# Refining a minibinder against a nucleoside 2-deoxyribosyltransferase

The binder in this study covers a patch of short helices and loops near the N-terminus of a nucleoside 2-deoxyribosyltransferase from Verrucomicrobiota. The surface mixes charged side chains with histidines and hydrophobic groups, and the 63-residue binder meets it mainly with its second and third helices.

Target sequence: MKYYIASKLENHAAHNRLRDSLTAIGHTITYDWTHHGAVYRHGLERIREVAKLETLGVLNADVVIVLWPGGRGTHTELGMALGAGKPVIFISDDERHHQATTETCAFYHHPLVTRGRTVAEVPALLDRLNTTDHESPRHGGDSN

Starting binder: GKEELARMTIPQLSELSDELGRQAHAIKRSGDKSPAAEERYEALLDRLYDIQEEVAKQEEAAR

Predicted starting complex, target first:
């Protein structure tokens, strides 16, 4: 599958480990934001360019993987994925994100979102998306 | 410094990044908004950017 990893700078090592493991089993990253450097050091023209590249990265993906912790950009990319009708895998080891607490967000519980706790779950969750979501005919059964 | 990072392997840089990322996350979780906490947080981000750039440089060179 083609994938995009949404996360923050503080989490770039976890991003890279996941990227390497998914590449090793045949998945393709759509855009690797860890290679464009610290864009805020280079001014607004570079920031605008990166915004276009990250947007295309999300829109070209078959699945968006959100790796907690995330920030403003991560939540924006989550919103883009949901708005474009794309499946999302949300990974957080903080149980408060999975429960009705003040730390969760409604968008972590959207029907397109599959929640997990560890990065190690991601390959299996990707396999489930490949085999399941294309076979669920819900539109005709509940219109009544 | 950046010179020290250039002597480190990608696994070593990743371990350092994990440690600094944990420290940055702990500041945010604490809710401490004091000038000292903000200065510490920004210093951690600066180091994380330098590590990210060095990792990217080494990955490009390995092609």
């Amino acid at each position: 599958m083609k994938y995009y990893i949404a996360s923050k700078l503080e989490n770039h090592a976890a991003h890279n480990r996941l990227r390497d493991s998914l590449t090793a089993i045949g998945h393709t990253i759509t855009y690797d934001w860890t290679h464009h450097g610290a864009v805020y050091r280079h001014g607004l023209e570079r920031i605008r360019e990166v915004a276009k590249l990250e947007t295309l990265g999300v829109l070209n993906a078959d699945v968006v993987i959100v790796l907690w912790p995330g920030g403003r950009g991560t939540h924006t990319e989550l919103g883009m994925a949901l708005g474009a009708g794309k499946p999302v895998i949300f990974i957080s080891d903080d149980e408060r994100h999975h429960q009705a607490t003040t730390e969760t967000c409604a968008f972590y519980h959207h029907p397109l979102v599959t929640r997990g706790r560890t990065v190690a779950e991601v390959p299996a969750l990707l396999d489930r998306l490949n085999t399941t979501d294309h076979e669920s005919p819900r539109h005709g059964g509940d219109s009544n | 410094g950046k010179e020290e990072l250039a002597r480190m392997t990608i696994p070593q840089l990743s371990e350092l990044s994990d440690e600094l990322g944990r420290q940055a996350h702990a500041i945010k979780r604490s809710g401490d908004k004091s000038p000292a906490a903000e200065e510490r947080y920004e210093a951690l981000l600066d180091r994380l950017y330098d590590i990210q750039e060095e990792v990217a440089k080494q990955e490009e060179a390995a092609r």

All structures and outcomes here came from computation, and none was measured in the laboratory. Each round altered the best design so far and was compared with it.

## 1. Leu48Met

The change Leu48Met made predicted binding much weaker. On the binder's third helix, Leu48 had rested against target Leu9 and Glu10. Methionine is also hydrophobic, but longer and unbranched. The variant could not be placed reliably on the target, leaving the cause uncertain.

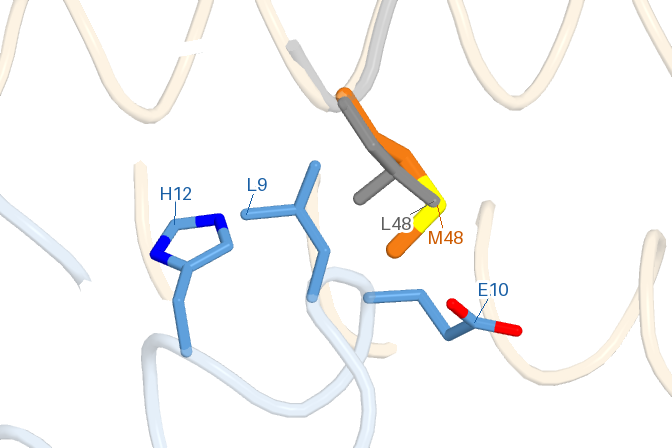
Leu48Met beside target Leu9, Glu10 and His12, with the old side chain gray, the new one orange and target residues blue. Throughout, dashed lines are the polar contacts of just the one model drawn; the description keeps to bonds found in a majority of the models.

## 2. Gln52Thr and Glu59Gly

Together, Gln52Thr and Glu59Gly sharply weakened predicted binding. Both sit on the third helix. Gln52 had touched target Leu9, His12 and Thr34, hydrogen-bonding to the Thr34 backbone, while Glu59 had engaged target Arg19 and His35. No dependable complex emerged, and the two effects could not be separated.

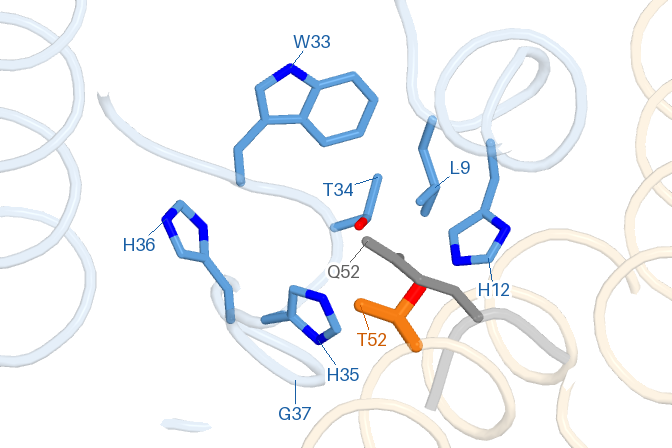
Gln52Thr with target Leu9, His12, Trp33 and Thr34.

## 3. Glu59Thr

With Glu59Thr alone, predicted binding was far weaker. The glutamate had formed a salt bridge with target Arg19 and both touched and hydrogen-bonded to His35, despite the like charge of nearby Asp20. Short, neutral threonine probably could not replace these interactions, although the variant's placement was too uncertain to tell.

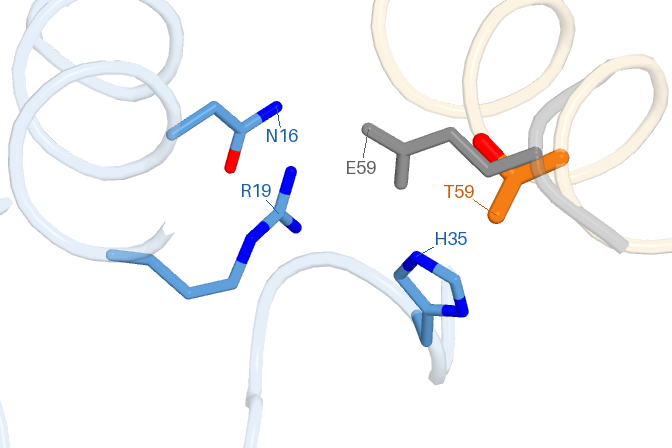
Glu59Thr, laid onto the earlier design's pose, near target Asn16, Arg19 and His35.

## 4. Gln52Ala

Gln52Ala left predicted binding about the same. Alanine still touched target Leu9 and His12 but lost Thr34. Elsewhere, binder Tyr41 lost its hydrogen bond to Glu10, and binder Glu59 and Glu60 loosened their hold on His35. The glutamine's hydrogen bond thus appeared dispensable, but the starting design stayed in place.

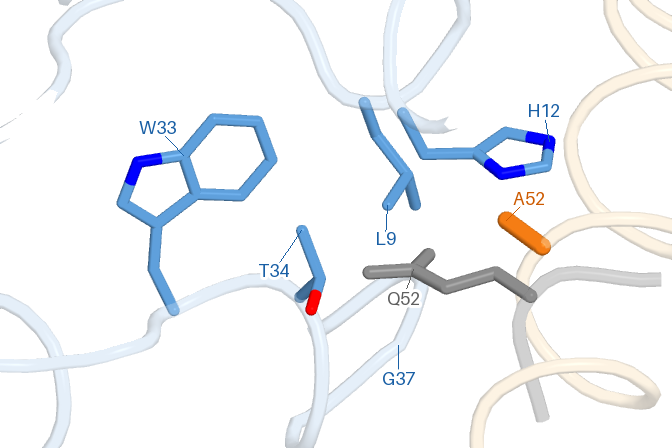
Gln52Ala among target Leu9, His12, Trp33 and Thr34.

## 5. Leu45Asp

Predicted binding became weaker with Leu45Asp. This third-helix leucine had lain against target Glu10, so aspartate replaced a nonpolar contact with two neighboring negative charges, which probably repelled each other. Binder Leu48 also lost touch with target Leu9, and some contacts with His35 disappeared.

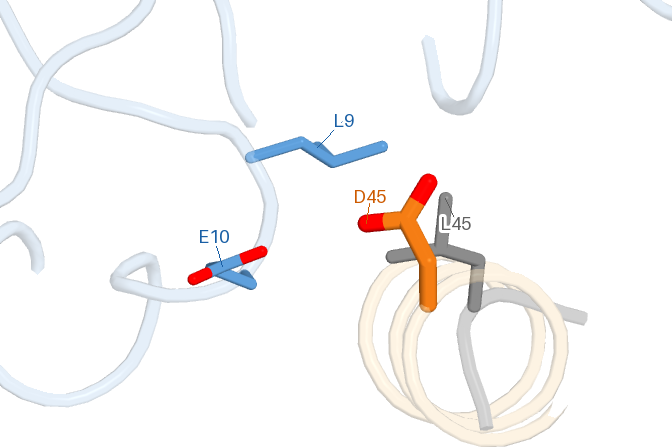
Leu45Asp next to target Leu9 and Glu10.

## 6. Ser14Asn

Ser14Asn, on the second helix, gave weaker predicted binding. Serine had only grazed target Ala13 and Arg17. Asparagine settled against Ala13 without gaining a hydrogen bond, perhaps a poor exchange for partly covering a polar amide. Binder Glu60 also let go of target His35.

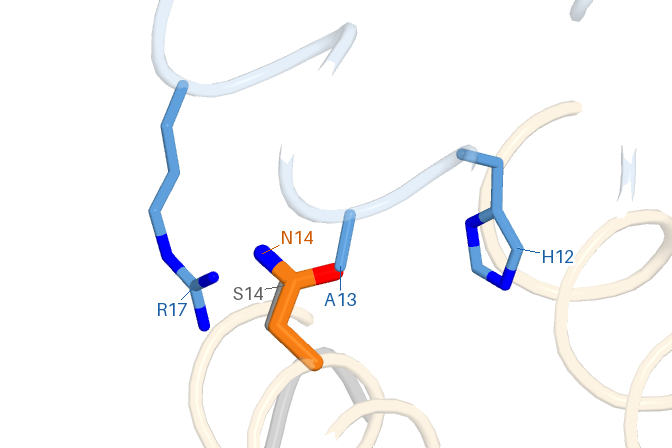
Ser14Asn facing target His12, Ala13 and Arg17.

## 7. Tyr49Met and Gln52Met

Pairing Tyr49Met with Gln52Met made predicted binding much stronger. Met49 kept the tyrosine's contacts with target Leu9 and Ala38 and added Tyr40 and Arg41. Met52 gave up the hydrogen bond to Thr34 but still touched Leu9, His12 and Thr34, and now reached Trp33.

Flexible, nonpolar side chains plausibly followed this uneven surface more closely, though neither change could be credited alone. Both were carried forward in the new best design so far.

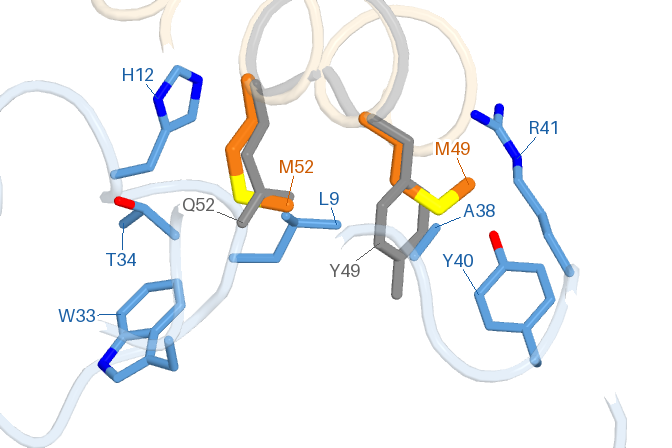
Tyr49Met and Gln52Met against target Leu9, His12, Trp33, Thr34, Ala38, Tyr40 and Arg41.

## 8. Leu48Phe

Much weaker predicted binding followed Leu48Phe. In the best design so far, Leu48 touched only target Glu10. Phenylalanine reached Leu9 as well, and binder Ile51 regained His12, so the contacts did not explain the loss. Since methionine had also fared badly, this position may depend on leucine's particular shape.

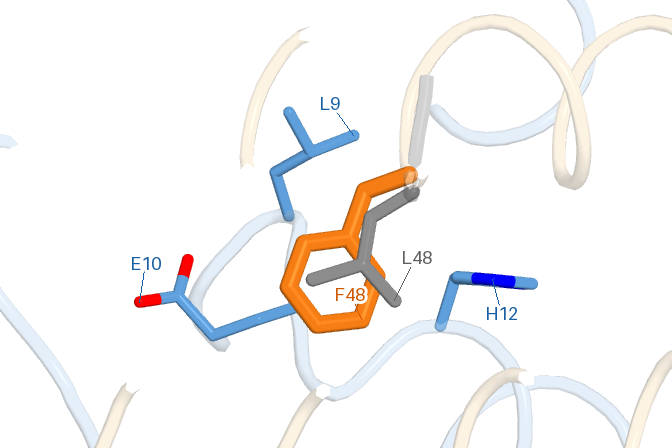
Leu48Phe near target Leu9, Glu10 and His12.

## 9. Ala24Arg

Ala24Arg weakened predicted binding. On the second helix, alanine had scarcely reached target Glu10. Arginine formed a salt bridge with it, but also brought positive charge close to target Lys8, and binder Tyr41 lost its hydrogen bond to Glu10. These costs may have outweighed the new pairing and small gains elsewhere.

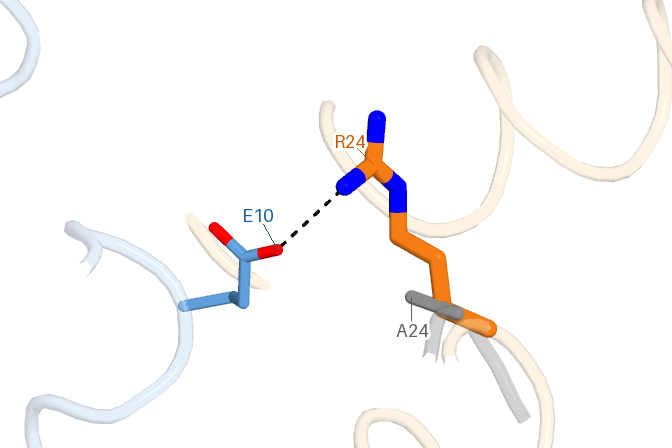
Ala24Arg beside target Glu10.

## 10. Glu59Tyr

After Glu59Tyr, predicted binding was far weaker. Tyrosine has reach and can hydrogen-bond, but lacks the charge that had paired with target Arg19. As with threonine, no trustworthy complex was obtained. This suggested that the glutamate's links to Arg19 and His35 mattered more than any repulsion from Asp20.

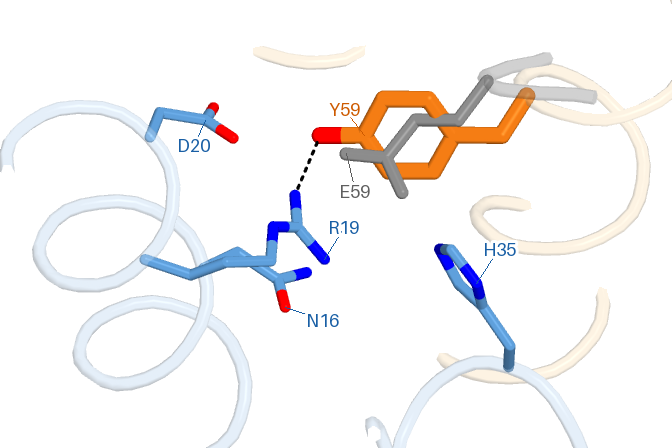
Glu59Tyr with target Asn16, Arg19, Asp20 and His35.

## 11. Arg29Asp and Glu53Pro

Combining Arg29Asp and Glu53Pro greatly weakened predicted binding. Arg29, on the second helix, had no consistent target partner, whereas Glu53 had formed a salt bridge with target Arg41 and a hydrogen bond to the Ala38 backbone. Proline can make neither and tends to kink helices. It was the likelier cause, but it was not tested alone and the binder's position remained unresolved.

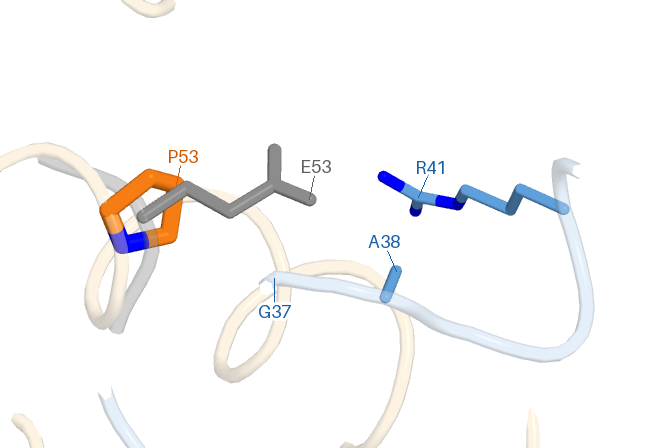
Glu53Pro near target Gly37, Ala38 and Arg41.

## 12. Ala56Lys

Ala56Lys produced much weaker predicted binding. This third-helix alanine had sat against target His35. Lysine kept that contact and added a hydrogen bond to the histidine's backbone. However, binder Met52 lost Trp33, Glu59 no longer lay against His35, and Glu60 lost its hydrogen bond there. The longer side chain may have disturbed its neighbors' fit.

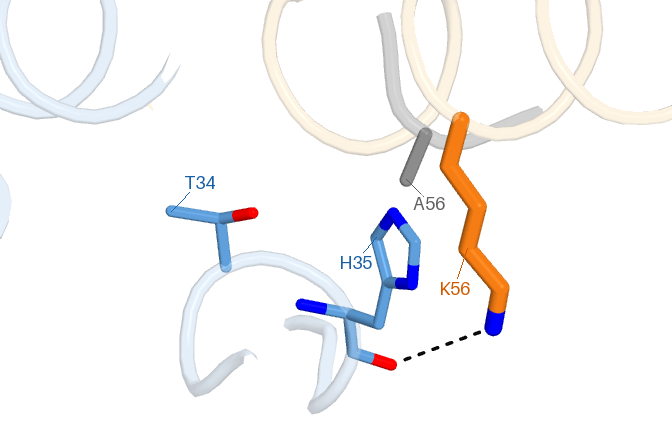
Ala56Lys against target Thr34 and His35.

## 13. Ala56Glu

Predicted binding was much weaker with Ala56Glu. Glutamate still touched target His35, but binder Met52, Glu59 and Glu60 lost the same contacts as with lysine. Similar damage from opposite charges pointed to size as the likely problem.

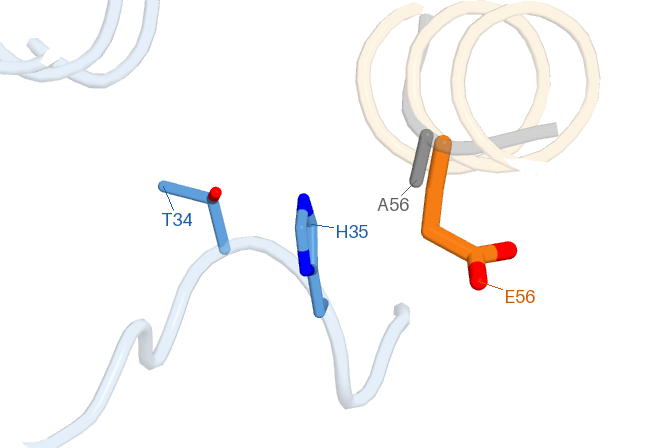
Ala56Glu against target Thr34 and His35.

## 14. Ser14Met

Ser14Met strengthened predicted binding. Where serine had hardly met the target, methionine lay across His12, Ala13 and Asn16. Binder Asp18 also gained contact with Ala13, and binder His25 with Glu10 and Asn11. Methionine's nonpolar length probably covered surface that the shorter, polar asparagine had not. The change was kept.

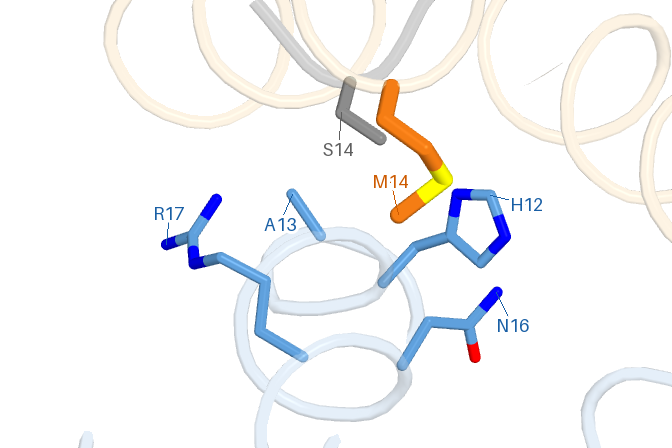
Ser14Met across target His12, Ala13, Asn16 and Arg17.

## 15. His25Asn

Predicted binding grew stronger with His25Asn. This second-helix histidine had touched target Glu10 and Pro69 and hydrogen-bonded to Asn11. Asparagine gave up Glu10, retained the others and added a hydrogen bond to Lys8. Its compact amide, both donor and acceptor, apparently suited this polar loop, and it joined the best design so far.

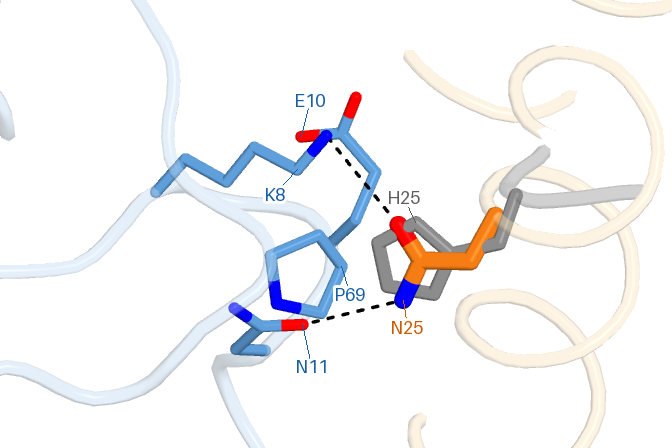
His25Asn among target Lys8, Glu10, Asn11 and Pro69.

## 16. Met14Tyr and Met49Tyr

Making Met14Tyr and Met49Tyr together led to weaker predicted binding. Tyr14 traded target His12 for Arg17 and gained a hydrogen bond to Asn16. Tyr49 kept Leu9 and Ala38 but lost Tyr40 and Arg41. Rigid rings may have conformed less well than methionines, though the loss could not be assigned to either position.

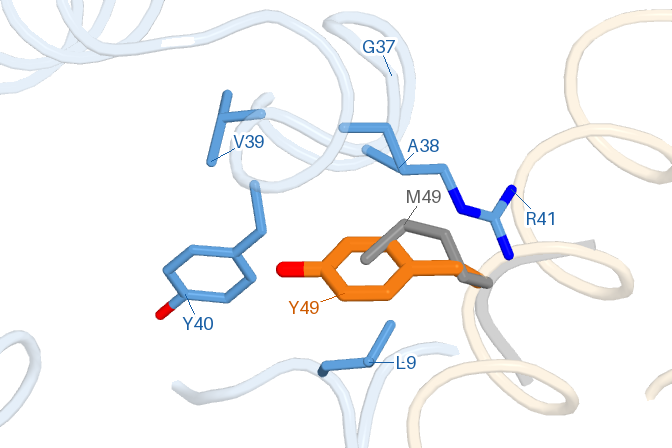
Met49Tyr with target Leu9, Ala38, Tyr40 and Arg41.

## 17. Met52Tyr

With Met52Tyr, predicted binding became far weaker. Tyrosine lost target Trp33 while reaching Gly37 and Ala38 and hydrogen-bonding to their backbones. Meanwhile, binder Asp46 lost its salt bridge to Arg41, Leu45 left Leu9, and Glu59 no longer rested on His35. The bulky ring probably gained its contacts at the expense of the third helix's overall fit.

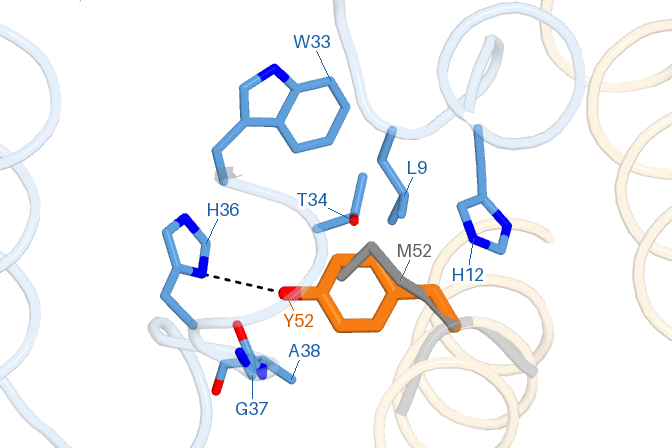
Met52Tyr among target Leu9, His12, Trp33, Thr34, Gly37 and Ala38.

## The final design

The best design overall came from round 15 and carried Ser14Met, His25Asn, Tyr49Met and Gln52Met. Its interface was modelled with confidence, and its predicted binding was much stronger than that of the starting design.

Final binder: GKEELARMTIPQLMELSDELGRQANAIKRSGDKSPAAEERYEALLDRLMDIMEEVAKQEEAAR

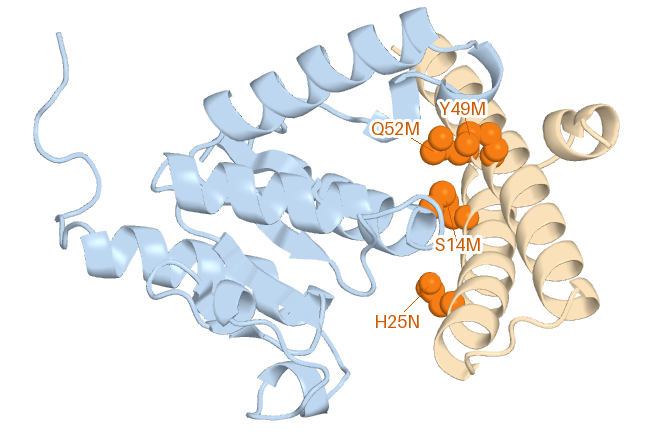
The whole final complex, with the target pale blue, the binder pale orange and side chains that differ from the start as orange spheres.

## What this target wants from a binder

The predictions favored a nonpolar center on the binder's third helix. Leu45 and Leu48 covered target Leu9 and Glu10, while Met49 and Met52, favored as a pair, extended from Leu9 toward Tyr40 and Trp33. On the second helix, they favored flexible methionine at 14, over target His12, Ala13 and Asn16, and a small amide at 25, bonded to Lys8 and Asn11.

Acidic binder residues surrounded this center. Asp46, Asp50 and Glu53 paired with target Arg41, Asp18 with Arg17, and Glu59 with Arg19. Of these, only Glu59 was changed alone, and neither replacement was tolerated. Glu59 and Glu60 also held target His35, beside a small alanine at binder position 56.

The predictions argued against negative charge at 45, arginine at 24, methionine or phenylalanine at 48, tyrosine at 52, long charged side chains at 56 and, less certainly, proline at 53. An added hydrogen bond or salt bridge was no guarantee of stronger predicted binding, especially when neighboring residues lost their own contacts.